# Fitting a nanobody to a Pseudomonas DUF7683 protein

The site on this DUF7683 domain-containing protein from Pseudomonas posed a problem of mixed chemistry. Its largely helical surface set methionine, isoleucine and leucine beside acidic residues and an arginine, so a binder had to cover hydrophobic groups while accommodating charged ones.

Target sequence: MTVFRAGKAPLKFEIHGAPTNSDDAVFETKLPTLTTEMLMPIMDWQSEADAVHSYLLTQEQASAIERLTAIPLPKDLELYISCHC

Starting nanobody sequence: QVQLQESGGGLVQPGGSLRLSCAASGLTSSIIIMSWYRQAPGKERELVATTLYNINFAQYADSVKGRFTISRDNAKNTVSLQMNSLKPEDTAVYYCNLFILEDGRLAEYWGQGTQVTVSS

Structure prediction before any mutation:
Amino acid sequence: MTVFRAGKAPLKFEIHGAPTNSDDAVFETKLPTLTTEMLMPIMDWQSEADAVHSYLLTQEQASAIERLTAIPLPKDLELYISCHC
Amino acid sequence: QVQLQESGGGLVQPGGSLRLSCAASGLTSSIIIMSWYRQAPGKERELVATTLYNINFAQYADSVKGRFTISRDNAKNTVSLQMNSLKPEDTAVYYCNLFILEDGRLAEYWGQGTQVTVSS
Repeated sequence: MTVFRAGKAPLKFEIHGAPTNSDDAVFETKLPTLTTEMLMPIMDWQSEADAVHSYLLTQEQASAIERLTAIPLPKDLELYISCHC
Repeated sequence: QVQLQESGGGLVQPGGSLRLSCAASGLTSSIIIMSWYRQAPGKERELVATTLYNINFAQYADSVKGRFTISRDNAKNTVSLQMNSLKPEDTAVYYCNLFILEDGRLAEYWGQGTQVTVSS
């Protein structure tokens, strides 16, 4: 008898952007090709448990994500990455 | 001090090939992302290809897919770009770009560039 064990679904990530001094997000994108393994060194996460929080991206982190996803990110917004389950 | 040195540029006829290399020296920390950019006269710098140091991954600009191949030699901290079926529109200065994780912070480094000229 073979027991099928589905692996845990990979975390999905998205970015929200808001202008400095604004509460309103004006930019949103999903990052379907970006995995936790790829983000771990970019975010300097110590484990996958860190991936479930929201983080303000540095310019370098945002540039790295653009590099990996080919999704343009606005330069004039505060960008937050978070898990979208 | 981290230094990036590109090589392999030159003049080639359309349809020809070149292989660019970028060697990183002075590393005290881990390379995360390795990329090639190019900048043609009068144009903005554009991403050509990206790979990851420890993950099997490659991504290319649409204009070079199927013609260019990015590769790495982790033992030598070297990233290369094989450029086949070259066209005049590939004429540009090609730049090596690295992201390195230094003391918990991501840092970006650029090479000085190497000229590629495709001319009949």

All structures and binding changes described here came from a computational model, and none was measured. Residues are numbered sequentially along each chain, without an antibody numbering scheme.

In the starting model, the binder's I33, L52, I55 and F57 covered a patch that included the target's M38, I42 and L68. The binder's Y37 and N97 hydrogen-bonded to the target's R67, and its E108 formed a salt bridge with that arginine. Each variant carried one or two substitutions in the nanobody and was compared with the parent sequence, meaning the best design up to that point.

## L to M at position 101

The model of L to M at position 101 appeared to leave binding unaffected. Methionine rested against the target's D44 as leucine had, offering this CDR3 position another uncharged side chain of similar size. The parent sequence was retained.

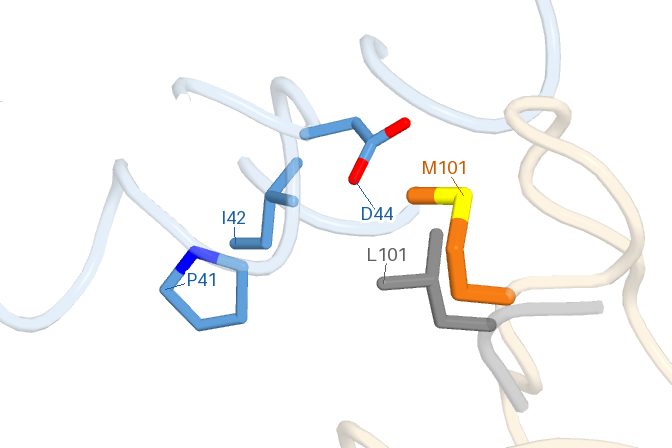
L to M at position 101 near the target's P41, I42 and D44, with the old side chain gray, the new one orange and target residues blue. Throughout, dashed lines are the polar contacts of just the one model drawn; the text counts only contacts that most of the models share.

## I to L at position 55 and F to I at position 99

In the variant with I to L at position 55 and F to I at position 99, predicted binding was about as strong as in the parent sequence. In CDR2, L55 still met the target's E37 and M38. In CDR3, I99 kept contact with the target's R67 but gave up E60, S63 and A64, while the binder's Q59 gained a hydrogen bond to the target's L68 backbone. Neither substitution was kept.

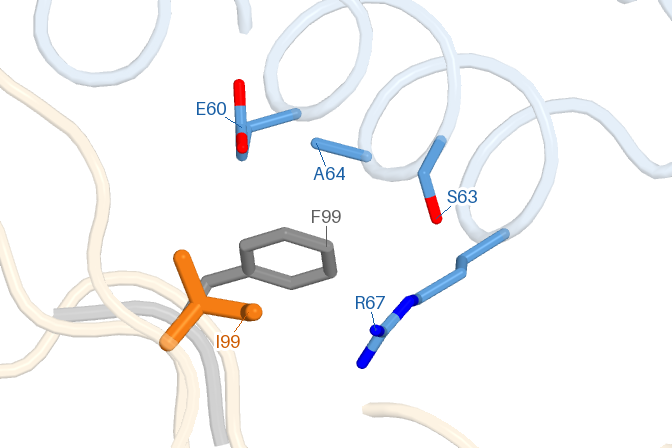
F to I at position 99 beside the target's E60, S63, A64 and R67.

## I to P at position 55

Substituting I to P at position 55 made a weaker predicted binder. Proline still touched the target's E37 and M38, so these contacts did not explain the decline. Its ring restricts the backbone and may have strained CDR2. Isoleucine stayed.

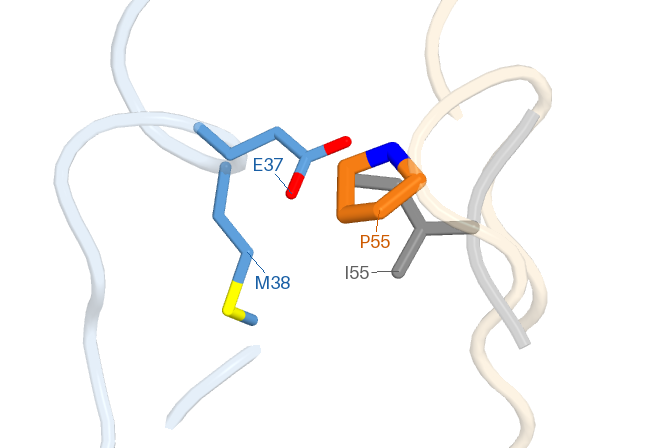
I to P at position 55 beside the target's E37 and M38.

## I to Y at position 33 and I to K at position 55

The variant with I to Y at position 33 and I to K at position 55 was expected to bind far more weakly, and the model could not place it reliably. In CDR1, I33 had fitted against the target's I42, A64 and L68. Tyrosine may have been too large there, or lysine unsuitable beside the target's M38. The effects could not be separated, and both were discarded.

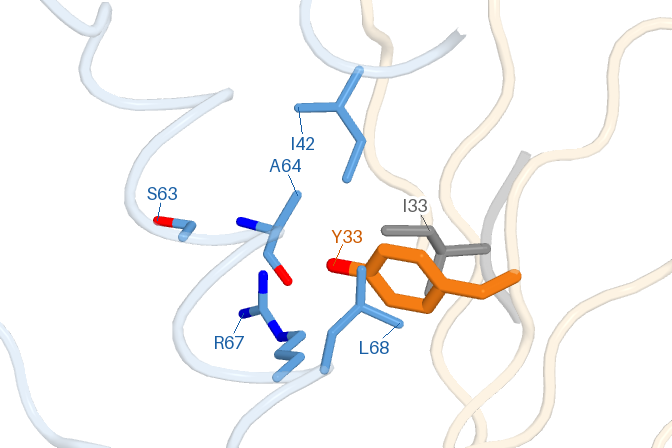
I to Y at position 33 with the target's I42, S63, A64, R67 and L68.

## L to Y at position 106

When modeled, L to Y at position 106 appeared to impair binding. This CDR3 tyrosine kept leucine's contacts with the target's I42, E60 and Q61, and added hydrogen bonds to Q61 and the I42 backbone. However, the binder's Y37 lost its hold on the target's R67, suggesting that the ring shifted the wider interface. Leucine was retained.

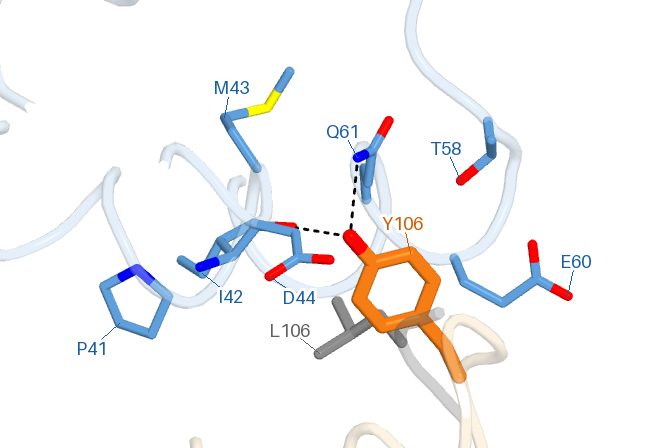
L to Y at position 106 among the target's P41 to D44, E60 and Q61.

## T to Q at position 50

With T to Q at position 50, predicted binding was far weaker than in the parent sequence. Threonine in CDR2 had lain against the target's R67. Glutamine hydrogen-bonded to that residue's backbone instead, and the binder's L47 lost contact with it. The longer side chain probably disturbed the fit around the arginine, and it was dropped.

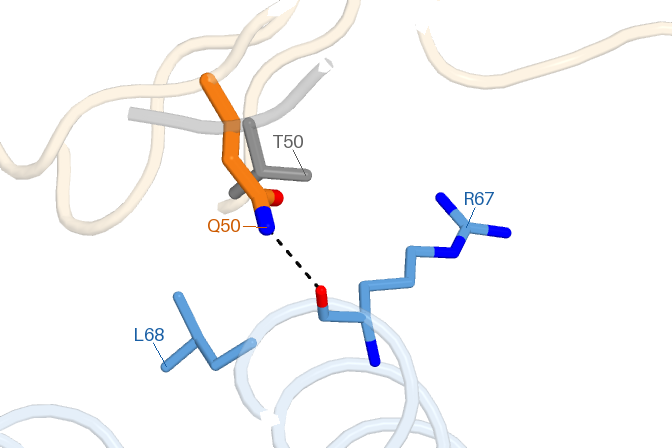
T to Q at position 50 beside the target's R67 and L68.

## L to M at position 52

Substituting L to M at position 52 produced a stronger predicted binder. Both residues met the target's M38 and L68, but the flexible, unbranched methionine may have fitted these hydrophobic groups more closely. The binder's L106 lost contact with the target's I42 without preventing the gain. This variant became the parent sequence.

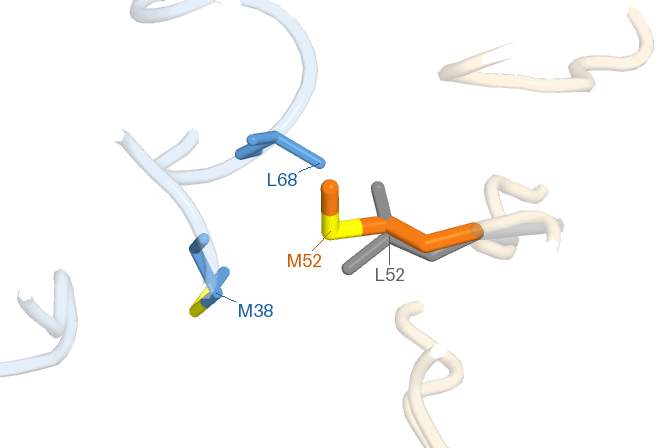
L to M at position 52 beside the target's M38 and L68.

## F to D at position 99 and L to F at position 106

The variant with F to D at position 99 and L to F at position 106 was expected to bind more weakly than the parent sequence. D99 traded broad packing for a salt bridge to the target's R67, and the binder's N97 lost its hydrogen bond there. F106 reached the target's I42 and A64 but left Q61. Either substitution could have been responsible, and neither was kept.

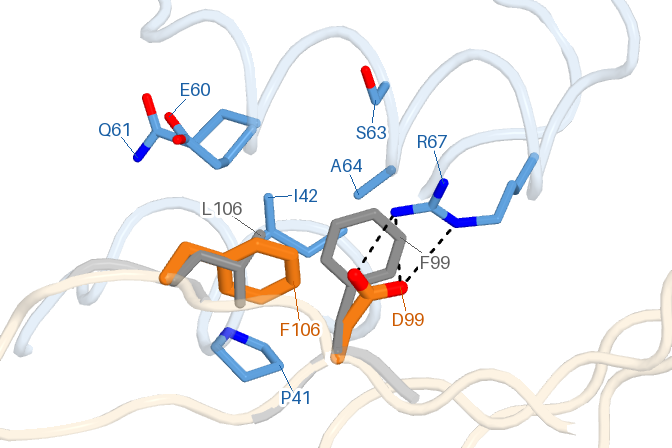
L to F at position 106 and F to D at position 99, with the target's I42, E60, Q61, A64 and R67.

## L to Y at position 106 alongside M52

Modeled in the M52 background, L to Y at position 106 appeared to impair binding severely. Tyrosine again hydrogen-bonded to the target's I42 backbone, and the binder's Y37 again lost the target's R67. The binder's I33 also parted from I42. The new bond apparently could not repay these disruptions, so leucine remained.

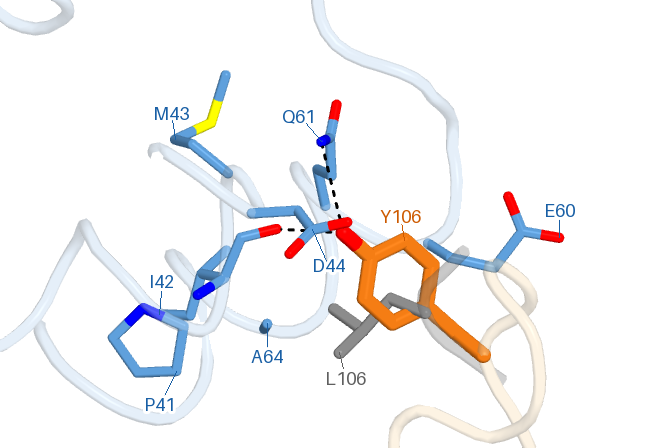
L to Y at position 106 among the target's P41 to D44, E60, Q61 and A64.

## N to Y at position 97

In the variant with N to Y at position 97, predicted binding was far weaker than in the parent sequence. A hydrogen bond from CDR3 to the target's R67 gave way to simple packing, and the binder's L47 and T50 lost contact with that arginine. The ring probably crowded a space suited to a small polar group. Asparagine stayed.

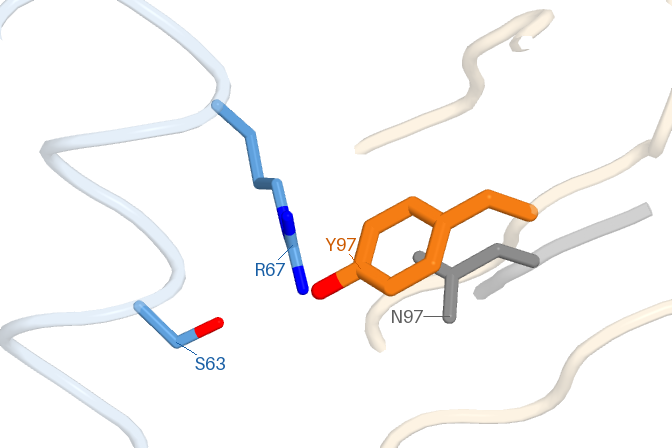
N to Y at position 97 beside the target's S63 and R67.

## I to V at position 33

Substituting I to V at position 33 left predicted binding much like that of the parent sequence. Valine, one carbon smaller, no longer reached the target's A64 but still covered I42 and L68, which apparently sufficed. It was not adopted.

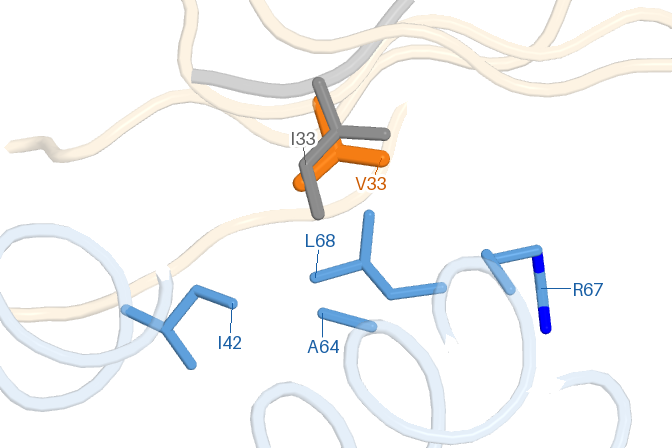
I to V at position 33 with the target's I42, A64, R67 and L68.

## I to W at position 33

The variant with I to W at position 33 was expected to bind far more weakly, and it yielded no dependable model of the complex. Tryptophan was probably too bulky for the space against the target's I42, A64 and L68. This fitted the earlier tyrosine result, and isoleucine was retained.

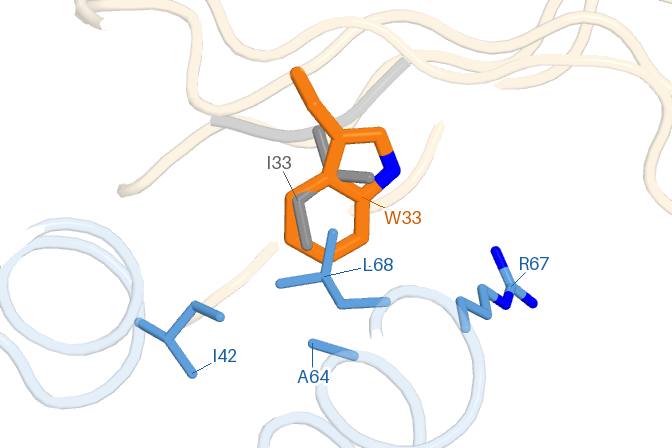
I to W at position 33 with the target's I42, A64, R67 and L68.

## F to G at position 99

The model of F to G at position 99 appeared to leave binding essentially unaffected, although glycine kept none of the ring's contacts. The binder's E108 gained contacts with the target's E60 and S63, and its S35 hydrogen-bonded to R67 as Y37 ceased to. These rearrangements may have compensated. The parent sequence was unchanged.

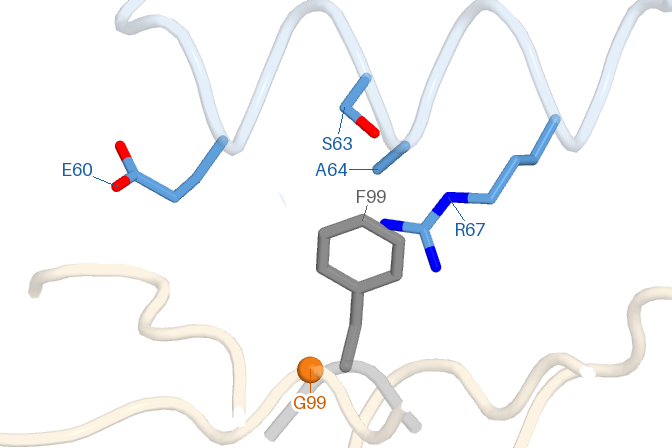
F to G at position 99 beside the target's E60, S63, A64 and R67.

## Q to H at position 59

With Q to H at position 59, predicted binding was about as strong as in the parent sequence. This CDR2 glutamine had only grazed the target's R67 through A70, and histidine brushed A70 alone. So peripheral a residue probably contributed little, and glutamine stayed.

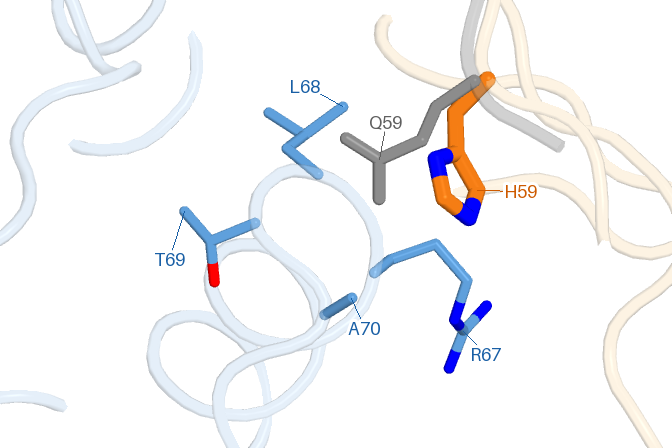
Q to H at position 59 near the target's R67, L68, T69 and A70.

## S to G at position 29 and L to R at position 101

Substituting S to G at position 29 and L to R at position 101 gave a stronger predicted binder. R101 kept contact with the target's D44 and hydrogen-bonded to the P41 and I42 backbone, whose carbonyls suit arginine's donor groups. Position 29, in CDR1, made no lasting contact before or after, although glycine could have altered the loop. Neither could be credited alone, and both entered the parent sequence.

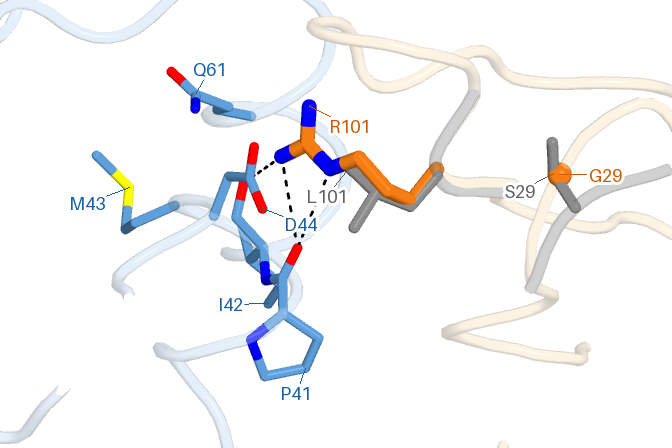
L to R at position 101 and S to G at position 29, with the target's P41, I42 and D44.

## I to V at positions 33 and 55

The variant with I to V at positions 33 and 55 was expected to bind about as tightly as the parent sequence. V33 retained only the target's L68, while V55 kept E37 and M38. The binder's T50 and F99 regained contacts with the target's R67 and E60, respectively, perhaps offsetting the loss. Neither valine was carried forward.

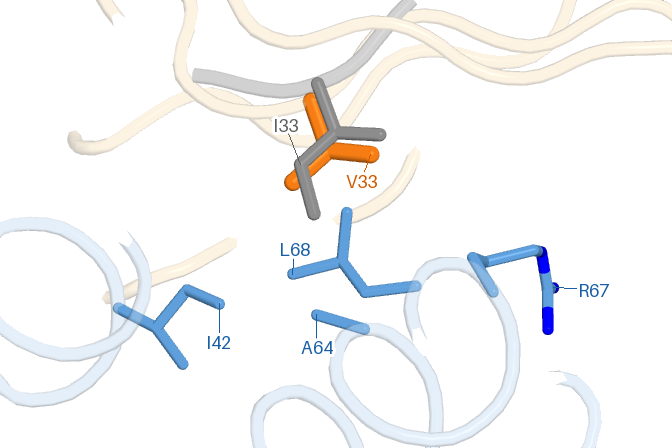
I to V at position 33 with the target's I42, A64, R67 and L68.

## S to N at position 35 and L to W at position 106

Modeled together, S to N at position 35 and L to W at position 106 appeared to impair binding severely. In CDR1, N35 scarcely reached the target's R67, which serine had contacted. W106 exchanged the target's Q61 for I42, and the binder's R101 lost its backbone hydrogen bonds. Crowding by tryptophan was plausible, but asparagine could also have contributed. Both were discarded.

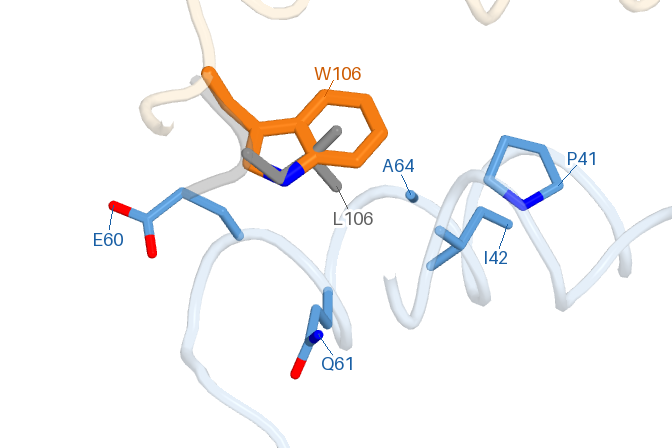
L to W at position 106 with the target's P41, I42, E60, Q61 and A64.

## I to V at position 55 and R to M at position 101

In the variant with I to V at position 55 and R to M at position 101, predicted binding was about as strong as in the parent sequence. V55 kept the target's E37 and M38. M101 still touched the target's D44 but lacked arginine's backbone hydrogen bonds, casting doubt on those bonds as the source of the earlier gain. The parent sequence was retained.

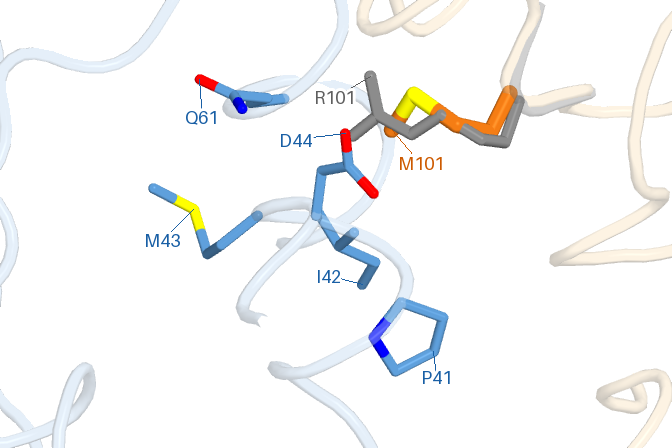
R to M at position 101 among the target's P41 to D44 and Q61.

## I to V at position 55

Substituting I to V at position 55 alone left predicted binding much like that of the parent sequence, and it was not adopted. Valine preserved the contacts with the target's E37 and M38. It was therefore unlikely to have masked a large cost of removing R101 in the preceding variant.

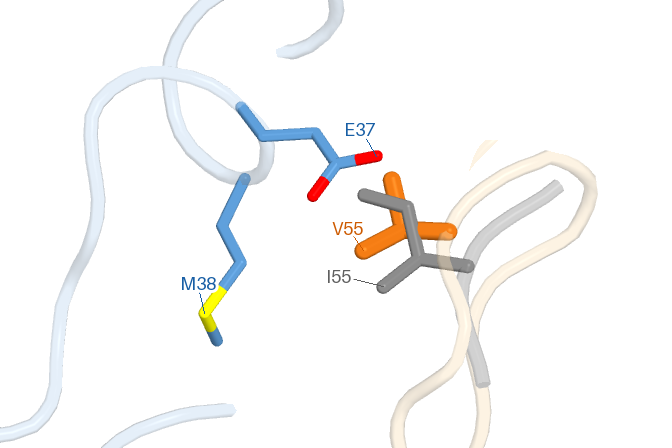
I to V at position 55 beside the target's E37 and M38.

## The resulting design

The best design carried S to G at position 29, L to M at position 52 and L to R at position 101. It was predicted to bind more strongly than the starting nanobody, with a confidently modeled interface.

Final sequence: QVQLQESGGGLVQPGGSLRLSCAASGLTGSIIIMSWYRQAPGKERELVATTMYNINFAQYADSVKGRFTISRDNAKNTVSLQMNSLKPEDTAVYYCNLFIREDGRLAEYWGQGTQVTVSS

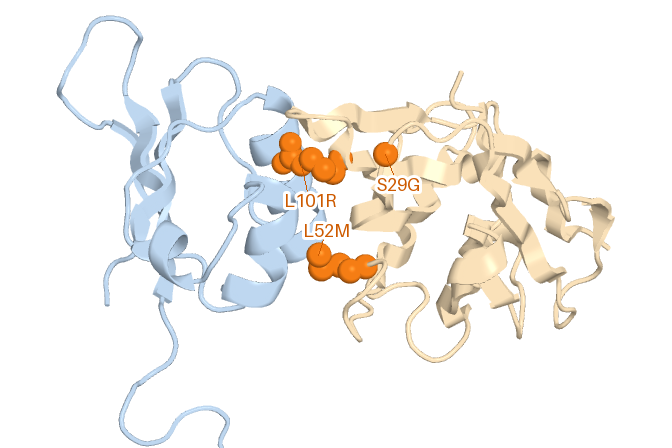
The final complex, with the target pale blue, the binder pale orange and side chains that differ from the start as orange spheres.

## What the predictions favored

The predictions favored hydrophobic cover for the target's M38, I42 and L68, supplied by the binder's I33, M52, I55 and F57. Methionine at position 52 was the only substitution to improve predicted binding alone. Isoleucine or valine suited positions 33 and 55, whereas tryptophan at 33 and proline at 55 were disfavored.

The target's R67 was best served by the binder's existing S35, Y37, L47, N97 and E108, with compact threonine nearby at position 50. Enlarging the binder's residue 50 or 97 was very costly in the model. Leucine was preferred at binder position 106, where every variant with an aromatic residue fared worse, although only tyrosine was tested alone.

Binder positions 59, 99 and 101 were more tolerant. G29 with R101 was favored as a pair, though methionine served about as well at 101. Throughout, the predictions argued against adding bulk or a new polar bond at the expense of the existing fit around the target's R67.